Engineer: The target is an NYN domain-containing protein from Gammaproteobacteria: MTNKRQKIIVYIDGFNLHYGINGLNQFYKWLDLQILAKSFAQDGDAIISVKYFTSKLNGSSDSVYRQSIYLDALSRHCNIKPIAGNFVRARKCKHCDGKNNEEKQTDVNIACEMMQDLYESNFDIAYLVSGDSDLVAPVRKIVNMNKIIIVAFPPNRKSKELIEVASSYFDIKESRLKKCQLPDEIATKRNPLKRPEKWQKQNKGDI

The starting design is a 75-residue minibinder: GLVAVHRRLAAKGLSDISNDDADELIAELPKSPNPWMQFVAKMLQGAKTDPDREHRIQRALNLAGFLLRLEAAAQ

Folding the sequences together gives this model.
């Protein structure tokens, strides 16, 4: 560990982050996750990968469309390939409440990816963007295997349980979200990708 | 010592930790045999020039505390 560059992987719990942002302003949902992740690193450290975890939406067509636009923007502009599961089956049935199924499947995907990367020694330092205390077990495992894991809490998503097991932690402030926005338009070979109307300041989403 | 300086700074509010406080802790970090203390020093140095400095201080103090607990457990 002396003067060597540290390898960093950033794991982003998409739903947890977006829930935190909902408490502030939907404008911040058009977030450049590569800029955000780079803002965590020290000079000289290498962010090897930024991994974004979500589930496919099964709500209104507008929400599905906005998600598809955002995931496309992450892929094209940030070079981030989302890790998404197809887990909508359970919420459809009568016995299924649907309220946390997408979050639960995301937690499993995050944990599995973190454990695979840990086993393969792909990082020296992991950053976890989530306040979900269901992730305590993988966090504890990383610490027990002599790696550093730092939790970056989304707004209003701080978890005492994660604080107790992580190597370190900090809060993602609104000022950082303001600085890490995607461009309102992202050039493509055809039509540009545009910030969804609902995520524009002037619309507030309620007019 | 390192433990005493860390304990004093960890008890302060993040906004009350000055650049002089950060330098005091940086000066003590080499007294630890743990090479990760150099990473703590990098965080503290970065905080001196970062307009959003509190997150760097928060991470640095928490990591130093974690490393000191590991040292204590190894004795």
């Amino acid at each position: 560990m002396t003067n060597k560059r540290q390898k960093i992987i950033v794991y982003i719990d998409g739903f947890n982050l977006h829930y935190g942002i909902n408490g502030l302003n939907q404008f911040y949902k058009w977030l450049d996750l590569q800029i955000l992740a780079k803002s965590f690193a020290q000079d000289g450290d290498a962010i090897i990968s930024v991994k974004y975890f979500t589930s496919k939406l099964n709500g209104s067509s507008d929400s599905v469309y906005r998600q598809s636009i955002y995931l496309d923007a992450l892929s094209r502009h940030c070079n981030i390939k989302p890790i998404a599961g197809n887990f909508v089956r359970a919420r459809k049935c009568k016995h299924c409440d649907g309220k946390n199924n997408e979050e639960k499947q995301t937690d499993v995907n995050i944990a599995c990816e973190m454990m695979q990367d840990l086993y393969e020694s792909n990082f020296d330092i992991a950053y976890l963007v989530s306040g979900d205390s269901d992730l305590v077990a993988p966090v504890r495992k990383i610490v027990n295997m002599n790696k550093i894991i730092i939790v970056a809490f989304p707004p209003n998503r701080k978890s005492k349980e994660l604080i107790e097991v992580a190597s370190s932690y900090f809060d993602i402030k609104e000022s950082r979200l303001k600085k890490c926005q995607l461009p309102d338009e992202i050039a493509t070979k055809r039509n540009p990708l545009k910030r969804p109307e609902k995520w524009q300041k002037q619309n507030k989403g309620d007019i | 010592g390192l433990v005493a300086v860390h304990r004093r700074l960890a008890a302060k509010g993040l906004s009350d930790i000055s650049n002089d406080d950060a330098d005091e802790l940086i000066a003590e970090l080499p007294k630890s045999p743990n090479p990760w203390m150099q990473f703590v020093a990098k965080m503290l140095q970065g905080a001196k020039t970062d307009p959003d400095r509190e997150h760097r201080i928060q991470r640095a103090l928490n990591l130093a505390g974690f490393l000191l607990r590991l040292e204590a457990a190894a004795q």

Where do they meet?

Analyst: Binder helices 3 and 4 cover the target's strand residues Ile125, Ile148 and Ser168 to Phe170, reaching loop residue Gln42 and helical Arg176. All structures and binding outcomes here are computed predictions, not measurements. Each round mutates the template, the best binder so far.

Engineer: After p.Gln58Arg, does the binder bind more or less avidly?

Analyst: Far less avidly, the prediction says. Gln58, on helix 4, rests against target Phe170. With the longer, positive arginine, no reliable binding arrangement emerges, so the cause is unclear.

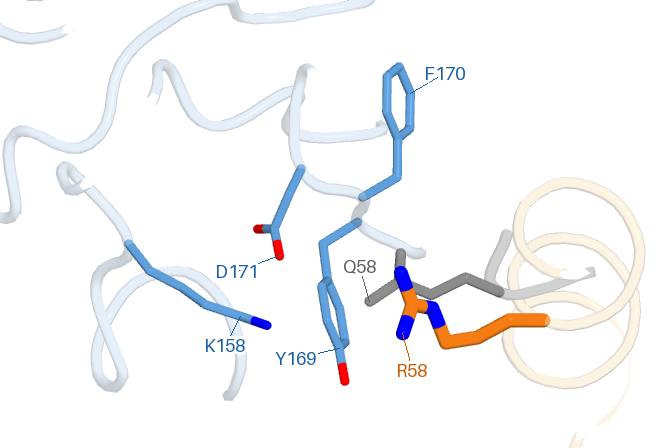
The p.Gln58Arg site, old side chain gray and new orange, with target Lys158, Tyr169, Phe170 and Asp171 in blue. In every panel, a dashed line is a polar contact in that particular model; only those that persist from model to model count as bonds in the text.

Engineer: Tell me whether p.Met43Phe binds better or worse than the template.

Analyst: Far worse, as modelled. Met43, on helix 3, lies against target Gln42. The variant cannot be placed with confidence; perhaps a rigid ring fits poorly where flexible methionine sits.

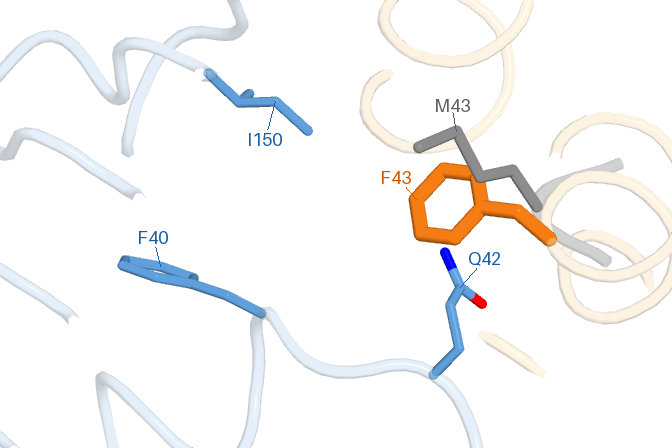
The p.Met43Phe variant laid onto the template's pose, with target Phe40, Gln42 and Ile150.

Engineer: Is binding preserved with p.Asn62Ser?

Analyst: No, predicted binding falls sharply. Asn62, on helix 4, touches target Ser168 and Tyr169 and hydrogen-bonds to the latter's backbone. Serine, possibly too short for that bond, yields no dependable complex.

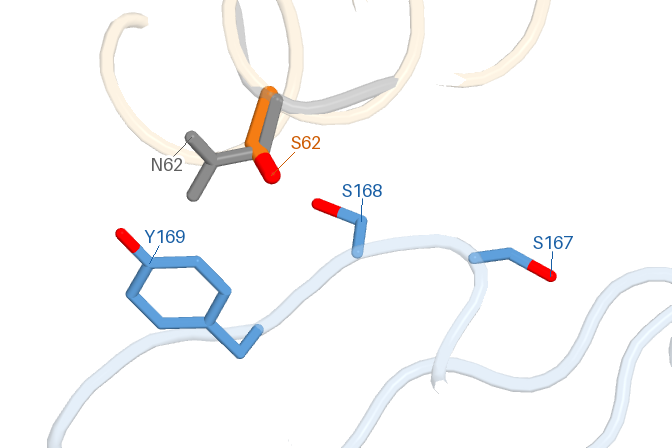
The p.Asn62Ser site with target Ser167, Ser168 and Tyr169.

Engineer: Does p.His55Glu bind more or less avidly?

Analyst: Far more avidly, by prediction. His55, on helix 4, contacts target Phe170 and hydrogen-bonds to Arg176. Glutamate keeps the Phe170 contact, forms a salt bridge with Arg176 and hydrogen-bonds to the target's Lys173 backbone. Binder Asp52 also gains a salt bridge to target Lys179. Negative charge seems to suit this basic patch, and this becomes the template.

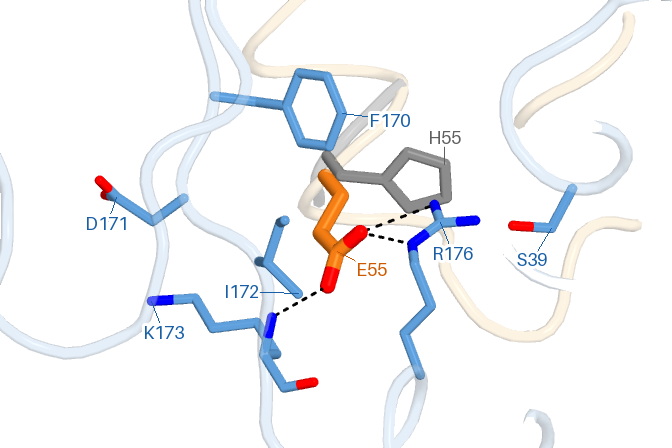
The p.His55Glu site with target Phe170, Lys173 and Arg176.

Engineer: Is p.Lys42Leu better or worse?

Analyst: Predicted binding is worse. Lys42, on helix 3, grazes target Gln42, Asp43 and Asp45, while leucine only brushes Gln42. Losing positive charge near the aspartates may outweigh a new hydrogen bond from binder Arg56 to the target's Ser39 backbone.

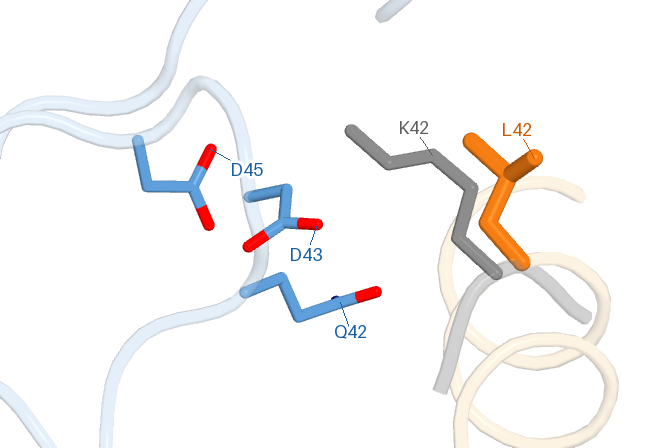
The p.Lys42Leu site with target Gln42, Asp43 and Asp45.

Engineer: Does binding hold with p.Met43Arg?

Analyst: No, it's predicted to drop steeply. Arginine still meets target Gln42 and adds a salt bridge to Asp45, but the backbone hydrogen bond with Gln42 goes. Binder Phe39 also loses Gln42, and binder Glu55 its bond to target Lys173, suggesting a wider disturbance.

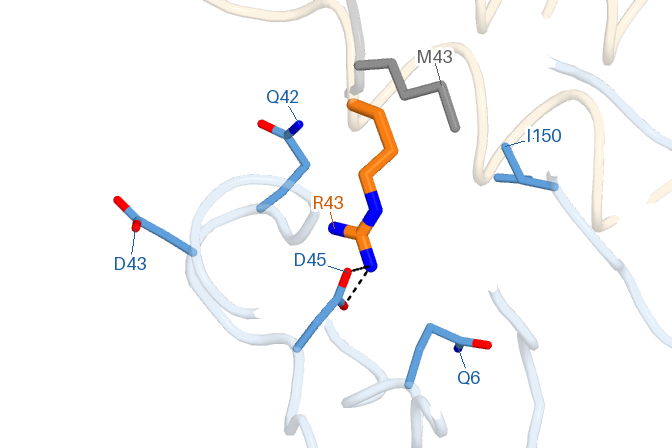
The p.Met43Arg site with target Gln42, Asp43 and Asp45.

Engineer: After p.Leu63Asn, is binding more or less avid?

Analyst: Much less, as computed. Leu63, on helix 4, nestles against target Ile148 and Ser167, with a backbone hydrogen bond to Ser168. Asparagine leaves the binder's placement uncertain; a polar amide probably partners isoleucine poorly.

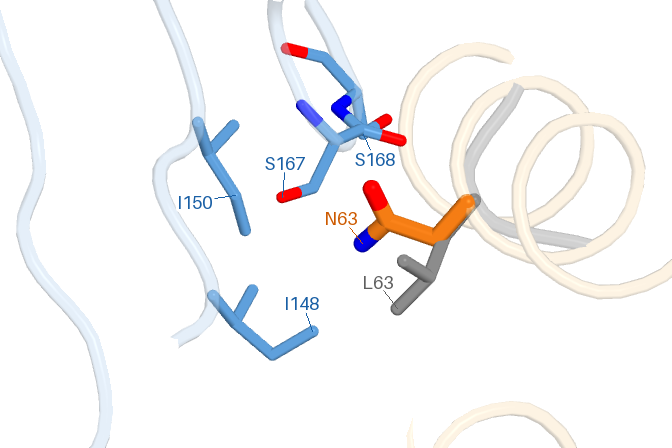
The p.Leu63Asn variant laid onto the template's pose, with target Ile148, Ser167 and Ser168.

Engineer: And p.Leu63Thr, better or worse?

Analyst: Far worse in the prediction. Threonine adds a hydrogen bond to target Ser168 but gives up Ile148 and Ser167, and helix 3 loses some packing against target Gln6 and Gln42. Both replacements suggest that leucine's nonpolar bulk matters.

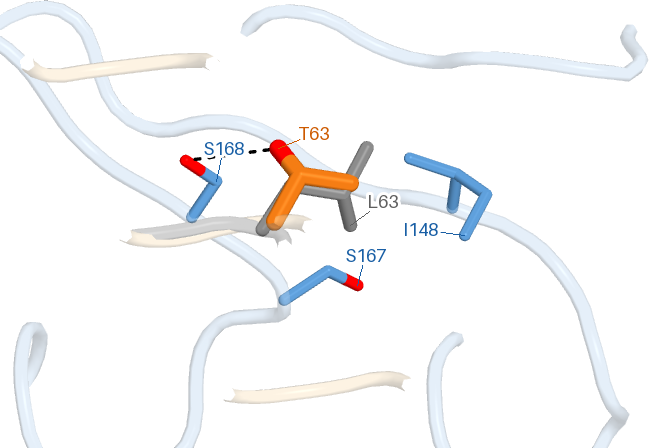
The p.Leu63Thr site with target Ile148, Ser167 and Ser168.

Engineer: Is binding preserved with p.Met43Asn?

Analyst: No, modelled binding is greatly reduced. The shorter, polar asparagine keeps methionine's packing and backbone hydrogen bond with target Gln42, so the contacts don't explain the loss.

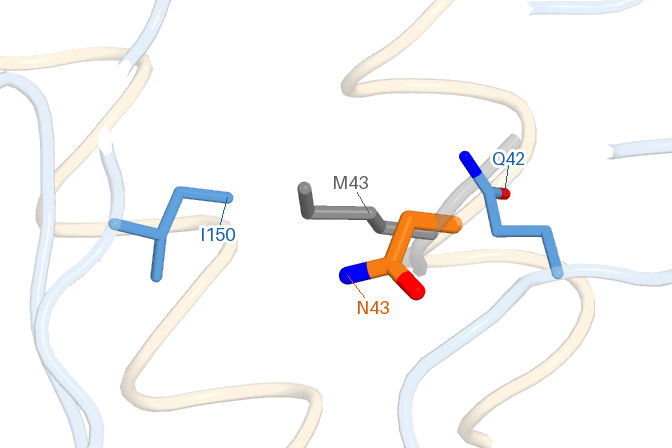
The p.Met43Asn site with target Gln42 and Ile150.

Engineer: Does p.Phe66Leu bind more or less avidly?

Analyst: Far less avidly is the prediction. Phe66, on helix 4, covers target Val143 and Ser167. Leucine gives no convincing docked arrangement. It is also hydrophobic, so the ring's size or shape probably counts.

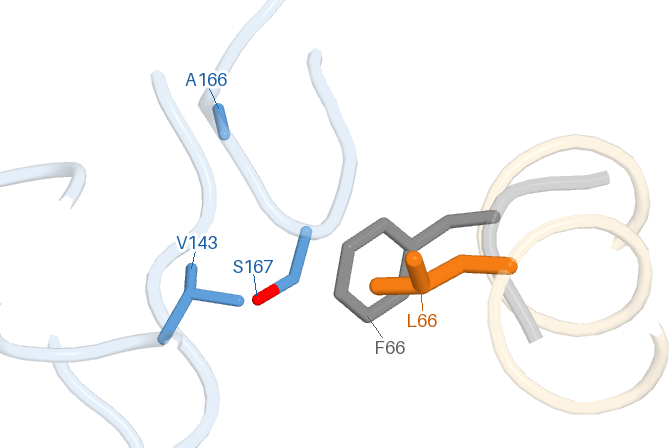
The p.Phe66Leu site with target Val143, Ala166 and Ser167.

Engineer: Tell me how p.Glu55Asp compares with the template.

Analyst: It's expected to bind worse. Aspartate forms salt bridges with target Lys173 and Arg176 but lacks glutamate's bond to the Lys173 backbone, and binder Gln58 loses its hydrogen bonds to target Asp171. Reach apparently matters alongside charge.

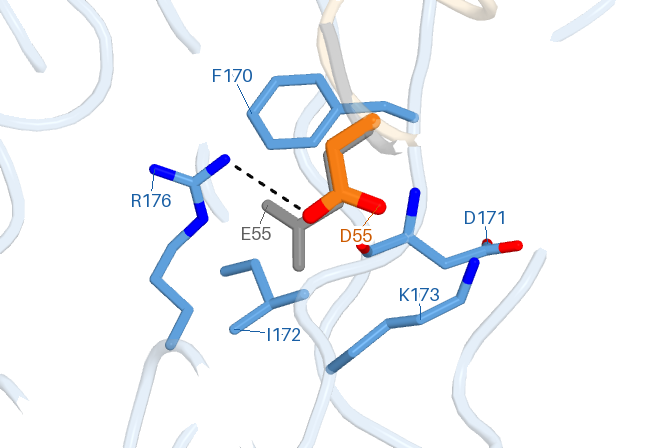
The p.Glu55Asp site with target Asp171, Lys173 and Arg176.

Engineer: Is binding preserved with p.Phe39Tyr?

Analyst: Preserved and improved, as modelled. Phe39, on helix 3, sits against target Gln6, Gln42 and Ile125. Tyrosine retains these and hydrogen-bonds to target Asp45, presumably through its added hydroxyl. The template now carries p.Phe39Tyr+p.His55Glu.

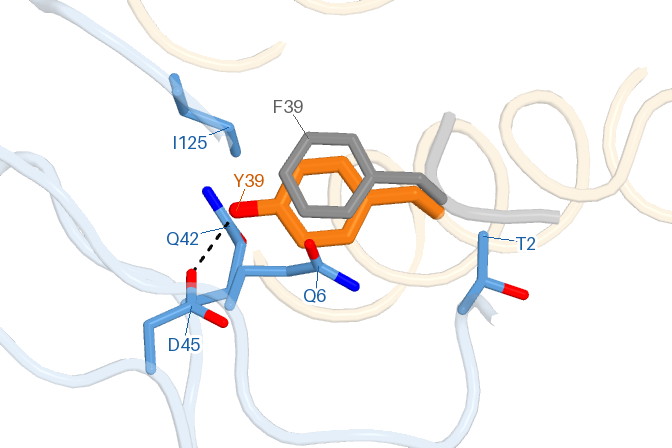
The p.Phe39Tyr site with target Gln6, Gln42, Asp45 and Ile125.

Engineer: After p.Glu55His, is binding more or less avid?

Analyst: Far less, by prediction. Restored histidine keeps only target Phe170, losing Ile172, Lys173 and the Arg176 salt bridge. Binder Asp52 also loses its bridge to target Lys179. This again points to glutamate organizing the patch.

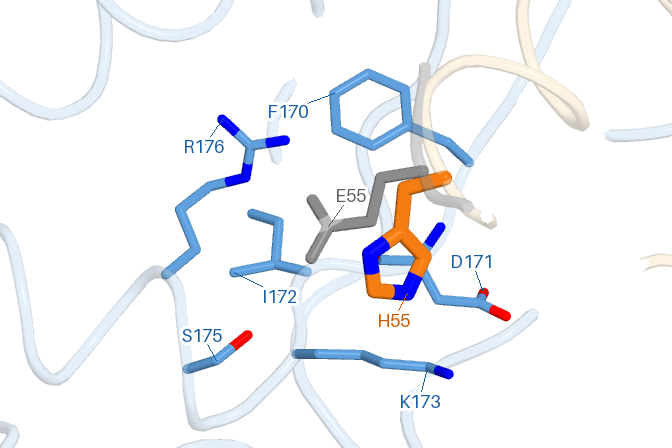
The p.Glu55His site with target Phe170, Ile172, Lys173 and Arg176.

Engineer: Does p.Arg59Ala leave binding better or worse?

Analyst: Better, as computed. Arg59, on helix 4, hydrogen-bonds to target Tyr127 and the Phe40 backbone and touches Ile150, but lies near the target's positive Arg176. Alanine keeps just the contact with target Phe170 and a backbone bond to Ser168. Relief from charge repulsion may outweigh the lost contacts. The mutation joins the template.

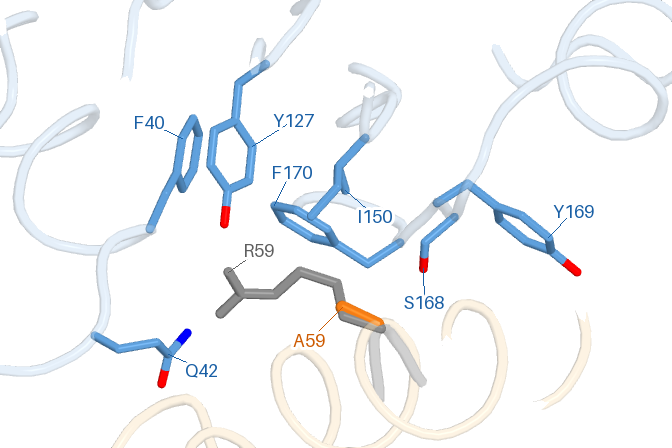
The p.Arg59Ala site with target Phe40, Tyr127, Ser168 and Phe170.

Engineer: Does binding hold with p.His6Phe?

Analyst: Yes, predicted binding is essentially preserved. Neither ring at this helix 1 position makes lasting contact with the target. The template keeps histidine.

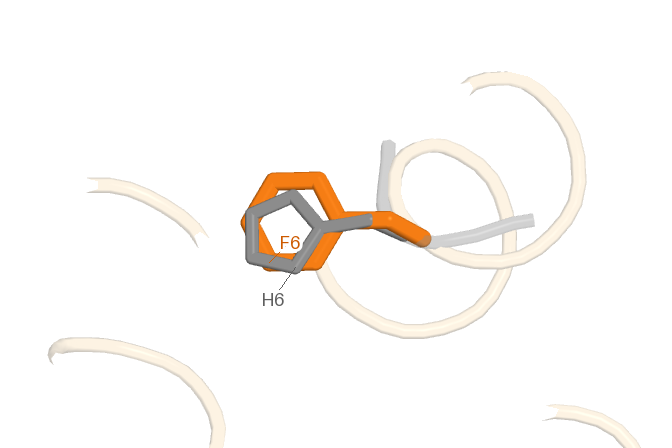
The p.His6Phe site, with no target residue close enough to draw.

Engineer: Does p.Trp36Lys bind more or less avidly?

Analyst: Apparently neither; modelled binding looks unchanged. Trp36, on helix 3, lies across target Gln6, Ile125 and Ile148. Lysine keeps Ile148 and hydrogen-bonds to target Asn146, while binder Lys42 gains a salt bridge to target Asp45. Polar gains may offset lost packing. Tryptophan stays.

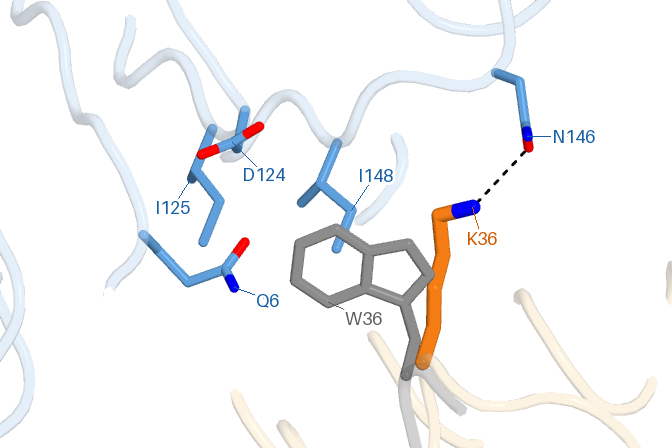
The p.Trp36Lys site with target Gln6, Ile125, Asn146 and Ile148.

Engineer: Is p.Pro51Gln better or worse?

Analyst: Neither; predicted binding is about equal. Pro51, in a binder loop, leans on target Lys179, which glutamine only skims. That contact seems to matter little, and the template is unchanged.

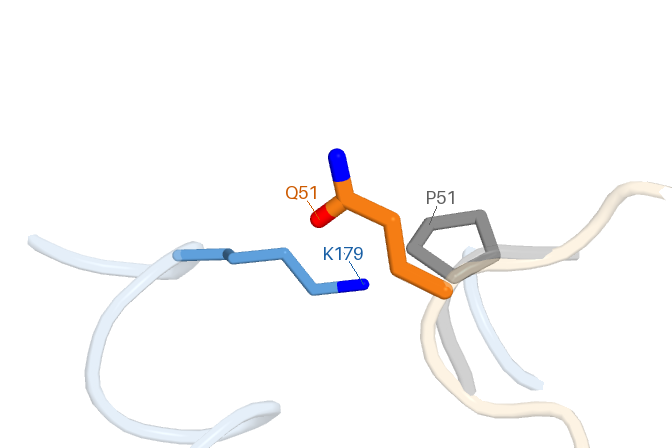
The p.Pro51Gln site with target Lys179.

Engineer: Which design is best overall?

Analyst: The one carrying p.Phe39Tyr+p.His55Glu+p.Arg59Ala, which has a confidently modelled interface and far better predicted binding than the start: GLVAVHRRLAAKGLSDISNDDADELIAELPKSPNPWMQYVAKMLQGAKTDPDREERIQAALNLAGFLLRLEAAAQ

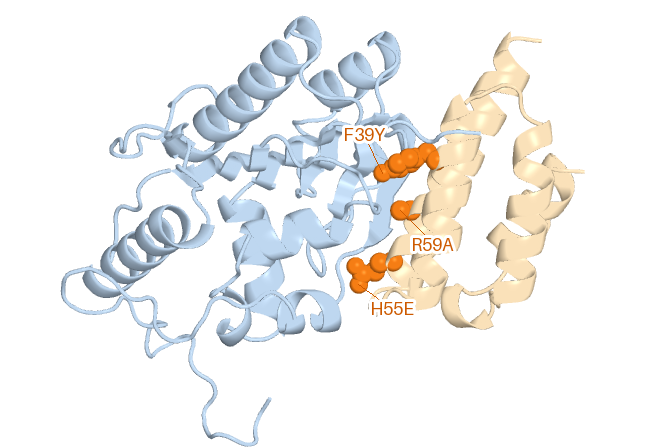
The whole final complex, target pale blue and binder pale orange, with p.Phe39Tyr+p.His55Glu+p.Arg59Ala side chains as orange spheres.

Engineer: What does this target want from a binder?

Analyst: The predictions favor glutamate at binder position 55, with the charge and reach for target Arg176 and the Lys173 backbone, and small, neutral alanine over arginine at 59. Elsewhere on helix 4, they favor the hydrogen-bonding amides Gln58 and Asn62 along the target's strand, and hydrophobic Leu63 and Phe66 against target Ile148 and Val143. On helix 3, they favor Tyr39 and Lys42 near the target's acidic loop, with Met43 against target Gln42.

Binder positions 6, 36 and 51 tolerate the replacements tried. The predictions argue against histidine or aspartate at 55, arginine at 58, shorter side chains at 62 or 66, and polar ones at 63. They also warn against trading packing for an extra salt bridge or hydrogen bond at 43 or 63.